# Designing a minibinder for a Desulfobacterales fibronectin type-III domain protein

The target was a fibronectin type-III domain-containing protein from unclassified Desulfobacterales.

Target sequence: MNLPRIDLIICLGFLIFFPQCGKKAPPAAPEATVPPAVKDLKAETIGDKVLLTWSVLNKGNTLFDGLEHFGVYKSESHISAEICPGCPIPFEHYLDIKLDDPKPARVEGDRIVFPDNIKADHRYAYKVVVYHKSGGVSKDSNIVEFAVGSDQGASAQ

Starting binder: NRREEIREKIRMLRYFLRFPEDEYYEYKNEGDGYYKDPETEATIIRNMREALEKLAAAEAELAAA

This is the structural model for those sequences.
């Protein structure tokens, strides 16, 4: 019975320094929102161009909220170059497409439409990655691959 | 789904045709004149012609499907 008041005062002192309301407030830090991957990347070759298209929608045919930009990755190699069947495609970052300034791409309804130059006697591969404003990054899209014959690209010479 | 594939090809060809129009406008209006050679103009026109031919073929295929 020597210190019951001192024990209560110490407990109240700790409550002042560590208020219960303050402890309710510390949420976990917000995680970056991981956007869904592009799954419908398509390519159509026409003359010395390729047209790439993909959707930015999941449901409701609207743009994904918080989307910042797309990263376009490209691989280009001469058709005579050796192919390593088990090797990963040597993608390099090519350019970014921002929705507020998408050139050279266009936003056409629920799709991104991106034209690119292609050369005769080359193989191409493309993939796209989505970047969210929160810093979240999607998985890679499906990969589109194609080769350009001499008659398709000859006009660019 | 054969019909959907043809419709998607038509959509892509129509998207594509918007770009040669802009390219031709820039070619005609570029101030330095270096892009006015006949080969550059012929390339732009050939791309447009090829796209229009593919579009007509795809539209005919859709109508037959």
């Amino acid at each position: 019975m020597n210190l019951p008041r001192i024990d209560l005062i110490i407990c109240l002192g700790f409550l002042i320094f560590f208020p219960q309301c303050g402890k309710k407030a510390p949420p976990a830090a917000p995680e970056a929102t991981v956007p869904p991957a592009v799954k419908d990347l398509k390519a159509e070759t026409i003359g010395d161009k390729v047209l790439l298209t993909w959707s930015v929608l999941n449901k409701g045919n609207t743009l994904f909220d918080g989307l910042e930009h797309f990263g376009v990755y490209k691989s280009e190699s001469h058709i005579s170059a050796e192919i390593c069947p088990g090797c990963p495609i040597p993608f390099e970052h090519y350019l970014d497409i921002k929705l507020d300034d998408p050139k050279p791409a266009r936003v056409e309804g629920d799709r991104i439409v991106f034209p690119d130059n292609i050369k005769a006697d080359h193989r191409y591969a493309y993939k796209v990655v989505v970047y969210h404003k929160s810093g979240g990054v999607s998985k890679d899209s499906n990969i589109v691959e194609f080769a350009v014959g001499s008659d398709q690209g000859a006009s660019a010479q | 789904n054969r019909r959907e594939e043809i419709r998607e090809k038509i959509r892509m060809l129509r998207y594509f045709l918007r770009f040669p129009e802009d390219e031709y406008y820039e070619y005609k209006n570029e101030g330095d004149g270096y892009y006015k050679d006949p080969e550059t103009e012929a390339t732009i026109i050939r791309n447009m012609r090829e796209a229009l031919e593919k579009l007509a073929a795809a539209e005919a295929e859709l109508a037959a499907a």

All structures and outcomes described here were computed, and none was measured.

## Design 1

The binder was mutated from F to L at position 16 and E to F at position 50. F16, on helix 1, had rested against target I46, K49 and L51, while E50, on helix 2, had touched I46 and hydrogen-bonded to the G47 backbone. The pair was predicted to destabilize the complex, and no reliable binding arrangement emerged. Reduced nonpolar contact or the missing hydrogen bond could have been responsible.

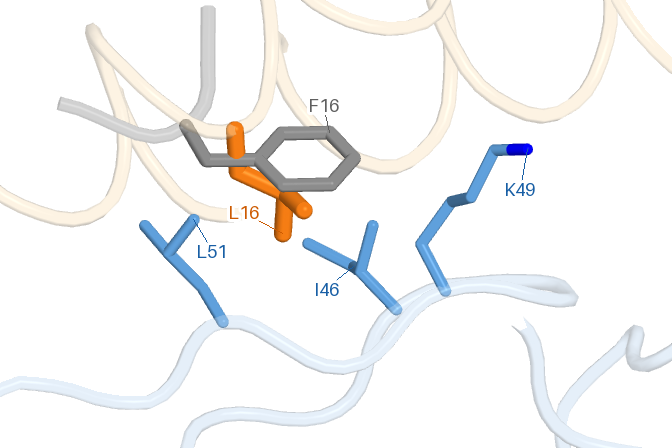
F to L at position 16 near target I46, K49 and L51, with the old side chain gray, the new one orange and target residues blue. Throughout, dashed lines are the polar contacts of just the one model drawn; the description keeps to bonds found in a majority of the models.

## Design 2

K to R at position 9 replaced a helix 1 lysine that grazed target E44. The prediction was essentially level with the incumbent, still the starting binder. R9 formed a salt bridge with E44, but exchanging one positive group for another apparently added little.

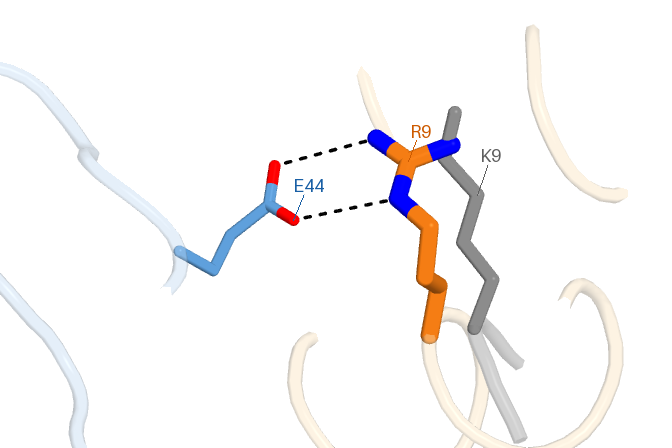
K to R at position 9, beside target E44.

## Design 3

Helix 1 received R to E at position 11 and M to H at position 12. R11 had lain against the like-charged target R111, and M12 against K42, A43, E44 and T53. The modelled interface deteriorated, leaving the binder's placement uncertain. Glutamate should complement R111, so the loss of methionine's flexible, nonpolar chain was the likelier cause, though neither mutation was tested alone.

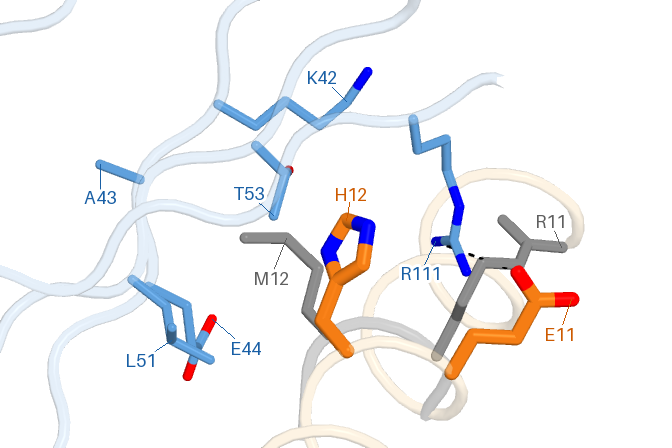
R to E at position 11 and M to H at position 12, with target K42, E44, T53 and R111.

## Design 4

F to M at position 16 accompanied R to P at position 18. F16 had covered target I46, K49 and L51, and R18 had paired with E108 while sitting near the positive R106. The combination was computed to be unfavorable, with no dependable pose. Proline can disrupt a helix, but the change at position 16 may also have contributed.

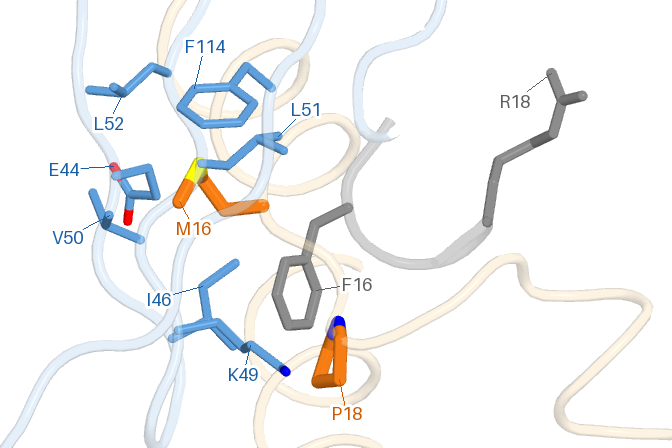
F to M at position 16 and R to P at position 18, overlaid on the earlier pose near target I46, K49 and L51.

## Design 5

N to F at position 47 replaced a helix 2 asparagine that hydrogen-bonded to target D48, including its backbone. This design was predicted to bind worse and could not be placed with confidence. A phenyl ring cannot supply those bonds and probably suited the acidic loop poorly.

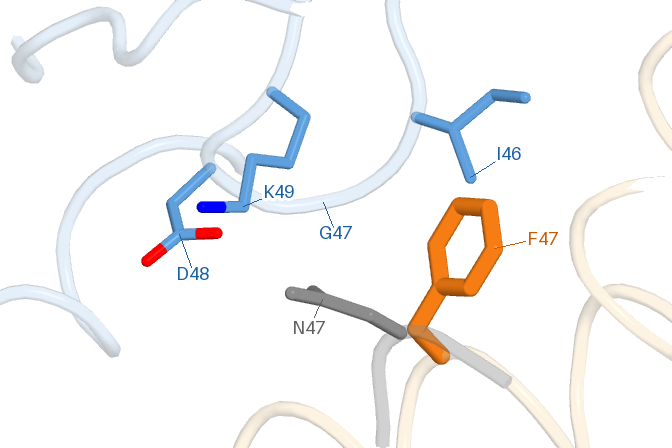
N to F at position 47, overlaid on the earlier pose beside target G47 and D48.

## Design 6

R to Y at position 46 altered a helix 2 residue with no persistent target contact. The design came out behind in the prediction, and its docking was uncertain. The contacts offered no explanation.

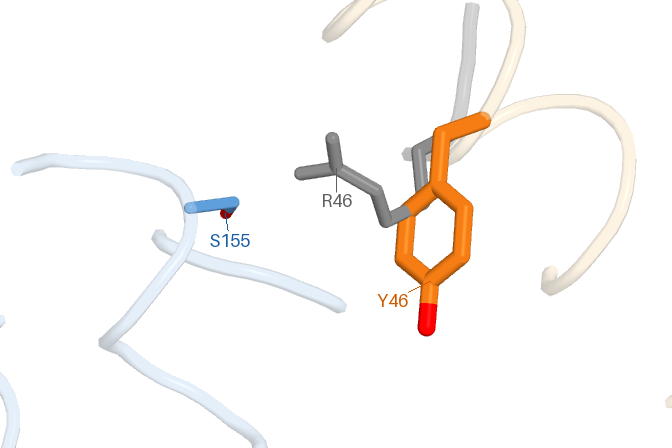
R to Y at position 46, overlaid on the earlier pose near target S155.

## Design 7

D to E at position 22 lengthened a helix 1 side chain that formed a salt bridge with target R106. The mutation was predicted to stabilize the complex, and this design became the incumbent. E22 made no lasting target contact here, so the gain may instead have reflected glutamate's greater preference for helices.

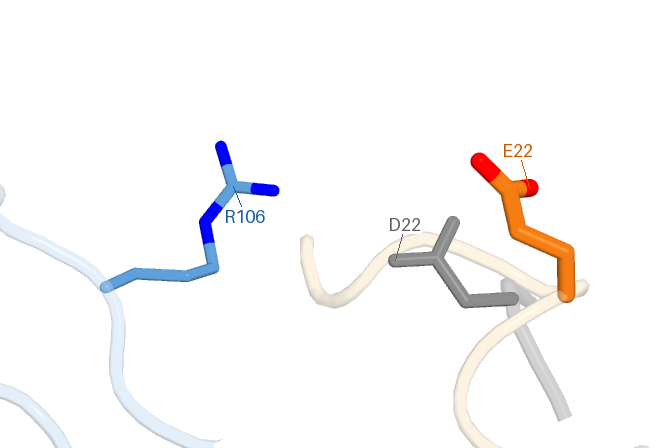
D to E at position 22, near target R106.

## Design 8

F to M at position 16 was made alone, removing the ring that lay against target I46, K49 and L51. The design came out far behind in the prediction, with no trustworthy pose. In this sequence context, the binder seemed to depend on the ring's broad nonpolar surface.

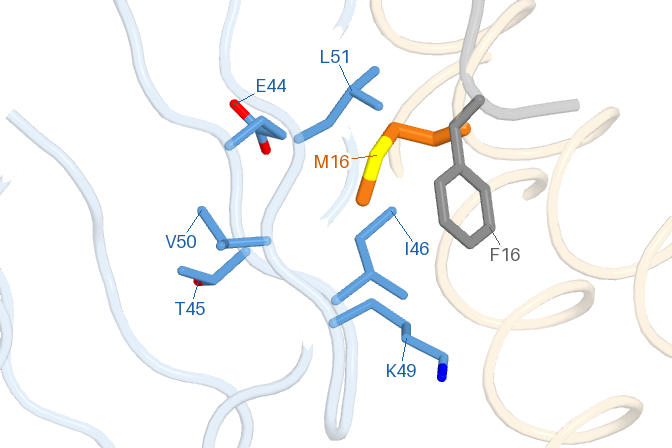
F to M at position 16, facing target I46, K49 and L51.

## Design 9

R to G at position 18 was combined with Y to D at position 35. R18 had formed a salt bridge with target E108, whereas Y35, in a binder loop, had no regular target partner. The pair was computed to be unfavorable. G18 hydrogen-bonded through its backbone to target R106, and D35 stayed out of the interface. Glycine may have loosened the helix, or the loop mutation may have disturbed the fold.

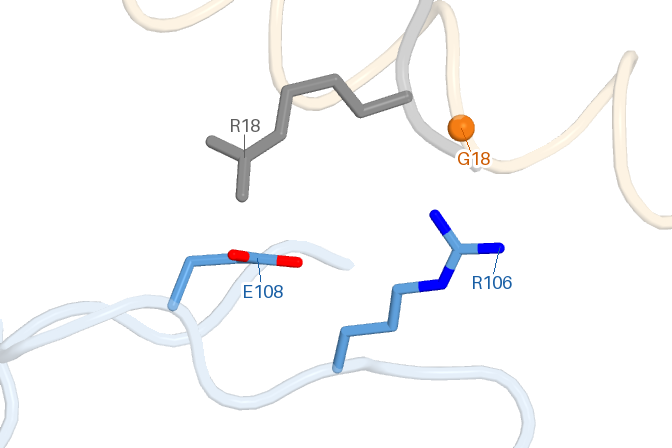
R to G at position 18, with target R106 and E108.

## Design 10

K to R at position 9 was applied to the incumbent carrying E22, where K9 already touched target E44 and formed a salt bridge with it. The modelled interface deteriorated. R9 kept both interactions, but binder M12 lost target L51, E50 lost I46, and K54 traded its hydrogen bond to the T45 backbone for contact with I46. The cost seemed to lie in this wider shift.

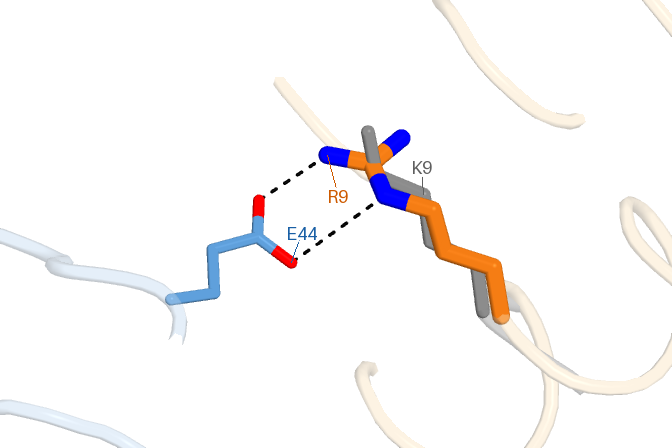
K to R at position 9 beside target E44, with the old binder overlaid on the new pose.

## Design 11

F to Y at position 19 added a hydroxyl to a helix 1 ring nestled among target L51, R106, V113 and P115. The design was predicted to bind worse. Y19 retained R106 and P115 but lost L51 and V113, suggesting that the polar group drew the ring away from the site's hydrophobic side.

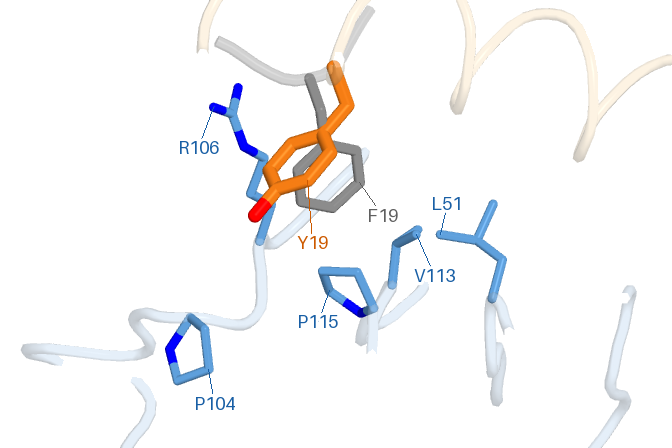
F to Y at position 19, among target L51, R106, V113 and P115.

## Design 12

P to L at position 20 replaced a helix 1 proline that had no stable target contact. The modelled interface improved, and L20 joined E22 in the incumbent. Leucine only brushed target K49, but binder F16 gained contact with E44, T45 and V50, while M12 lost L51. Removing proline probably let the helix settle more closely against the target.

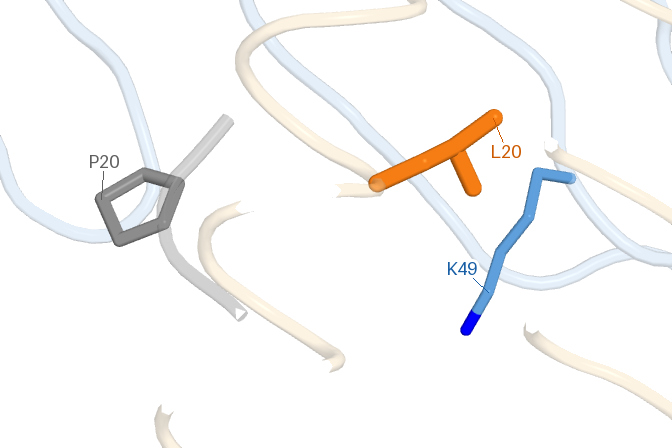
P to L at position 20 near target K49, with the old binder overlaid on the new pose.

## Design 13

K to R at position 9 was made in the L20 background, where lysine only skimmed target E44. Predicted binding was about unchanged, and the incumbent stayed. R9 formed a salt bridge with E44, showing that an extra ion pair need not bring a net gain.

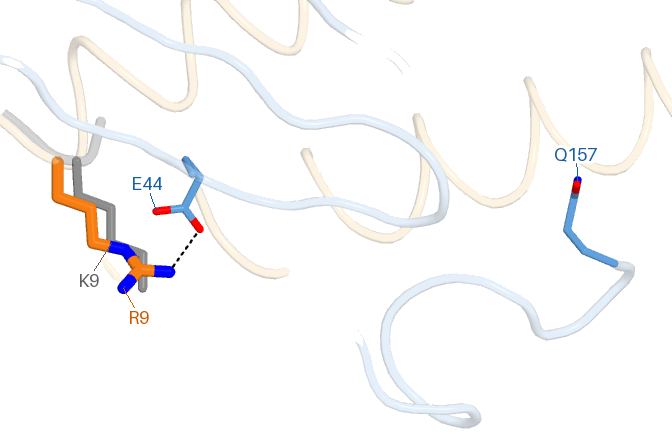
K to R at position 9, with target E44 and Q157.

## Design 14

E to R at position 50 reversed the charge of a side chain lying against target I46. The mutation was computed to be roughly neutral and was not kept. R50 still touched I46, plausibly because both residues offer a nonpolar stem.

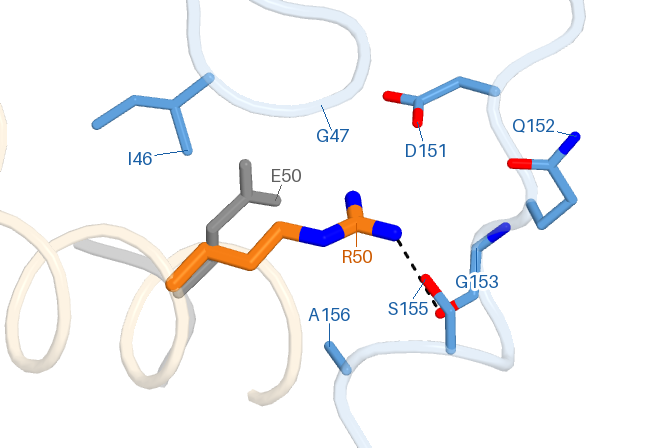
E to R at position 50, near target I46, G47 and D151.

## Design 15

F to M at position 16 was paired with R to D at position 18. F16 had spanned target E44, T45, I46, K49, V50 and L51, while R18 had touched R106 and formed a salt bridge with E108. The design came out ahead in the prediction, and both mutations were carried forward.

M16 retained I46, K49, V50 and L51, and D18 just reached R106. Binder N47 and A51 gained contact with target I46, while Y15 lost R111. Given design 8, methionine's effect appeared to depend on context: L20 may have reseated the helix, or D18 may have eased repulsion from R106. Neither mutation could be credited alone.

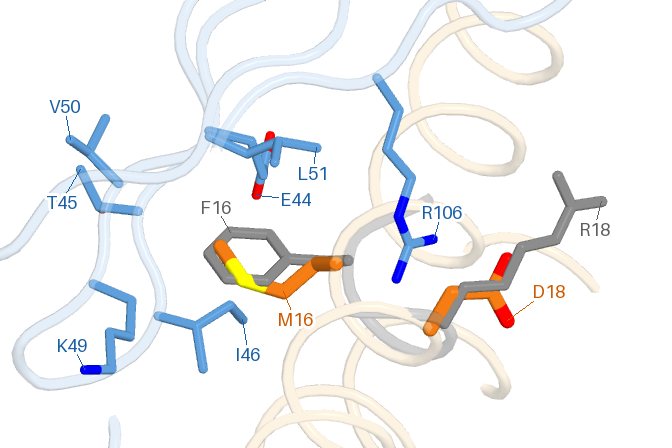
F to M at position 16 and R to D at position 18, with target I46, K49, V50, L51 and R106.

## Design 16

M to Q at position 16 put a polar side chain of similar length where methionine met target I46, K49, V50 and L51. It was predicted to destabilize the complex. Q16 kept I46 and L51 and hydrogen-bonded to the E44 backbone, but lost K49 and V50. The new bond apparently did not repay the cost of an amide on a largely hydrophobic patch.

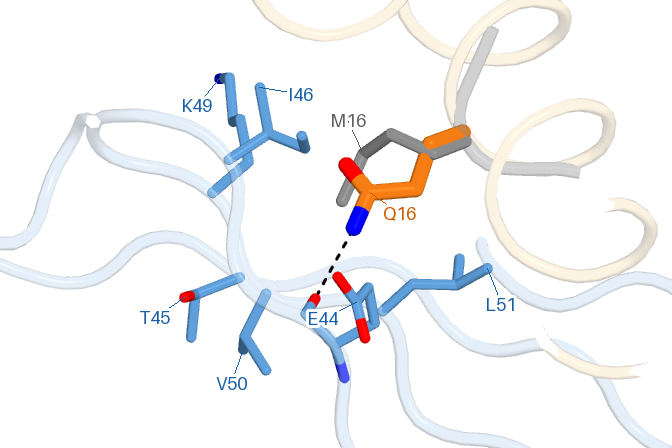
M to Q at position 16, with target E44, I46, K49, V50 and L51.

## Design 17

The mutations were R to Y at position 11 and E to R at position 50. R11 had lain against target R111, and E50 had touched I46 and hydrogen-bonded to the G47 backbone. The modelled interface was about as good as before, so neither was adopted. Y11 made only glancing contact with R111, while R50 kept I46 and exchanged the hydrogen bond for a salt bridge with target D151. Gains and losses may have cancelled.

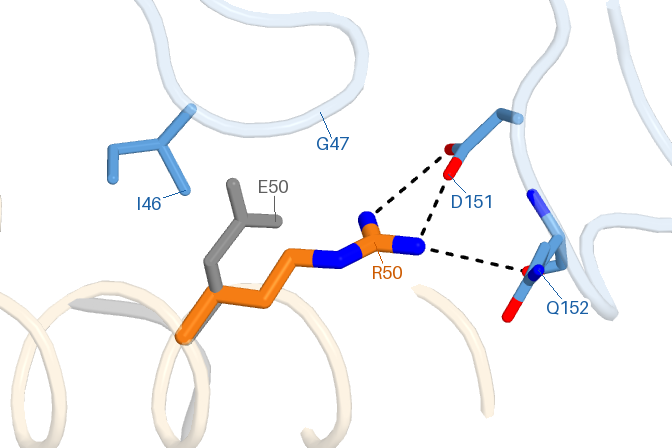
E to R at position 50, with target I46, G47 and D151.

## Design 18

Y to S at position 15 was combined with M to I at position 48. Y15, on helix 1, had leaned on target L51, E108 and V113, while M48, on helix 2, had no consistent target contact. The design was predicted to bind better and became the incumbent. S15 hydrogen-bonded to E108, and I48 remained off the interface. A small hydroxyl side chain may have suited the acidic neighbor, or isoleucine may have helped the binder's fold; the two effects were not separated.

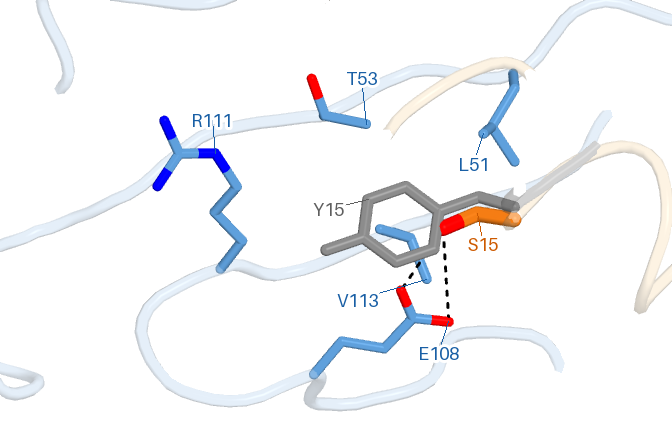
Y to S at position 15, with target L51, E108 and V113.

## The resulting binder

Design 18 was the best overall. It carried S15, M16, D18, L20, E22 and I48, had a confidently modelled interface, and was predicted to bind far better than the starting binder.

Final binder: NRREEIREKIRMLRSMLDFLEEEYYEYKNEGDGYYKDPETEATIIRNIREALEKLAAAEAELAAA

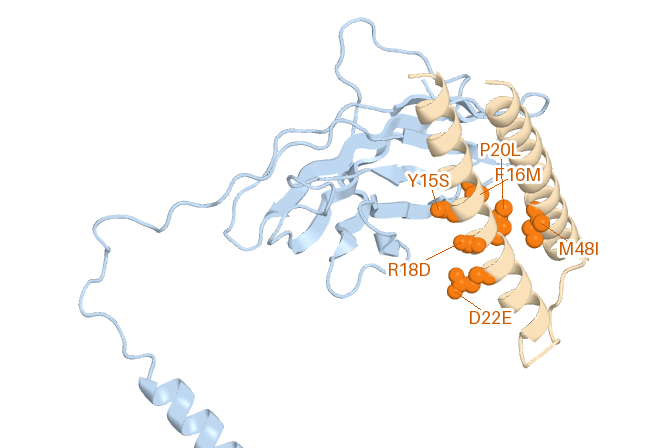
The final complex, with the target pale blue, the binder pale orange and side chains that differ from the start as orange spheres.

## What the predictions favor

The predictions favored a nonpolar face on helix 1: M12 against target K42, A43, E44 and T53, M16 over I46, K49, V50 and L51, and F19 among L51, R106, V113 and P115. Position 16 took phenylalanine or, in the later context only, methionine. On helix 2, binder N47, E50, A51 and K54 gathered around target I46, with N47, E50 and K54 also hydrogen-bonding to D48, G47 and T45, respectively.

Polar residues lined the edges. In the final model, binder E8, E22 and E23 paired with target R111, R106 and K49, and S15 bonded to E108. S15 and D18 were favored only alongside other mutations, and D18 sat near the like-charged E108.

The predictions argued against polar groups at positions 16 and 19, phenylalanine at 47 and tyrosine at 46. They preferred leucine to proline at 20, and designs with proline or glycine at 18 also fell behind. Arginine at 9 or 50 brought no predicted gain, even when it formed a salt bridge.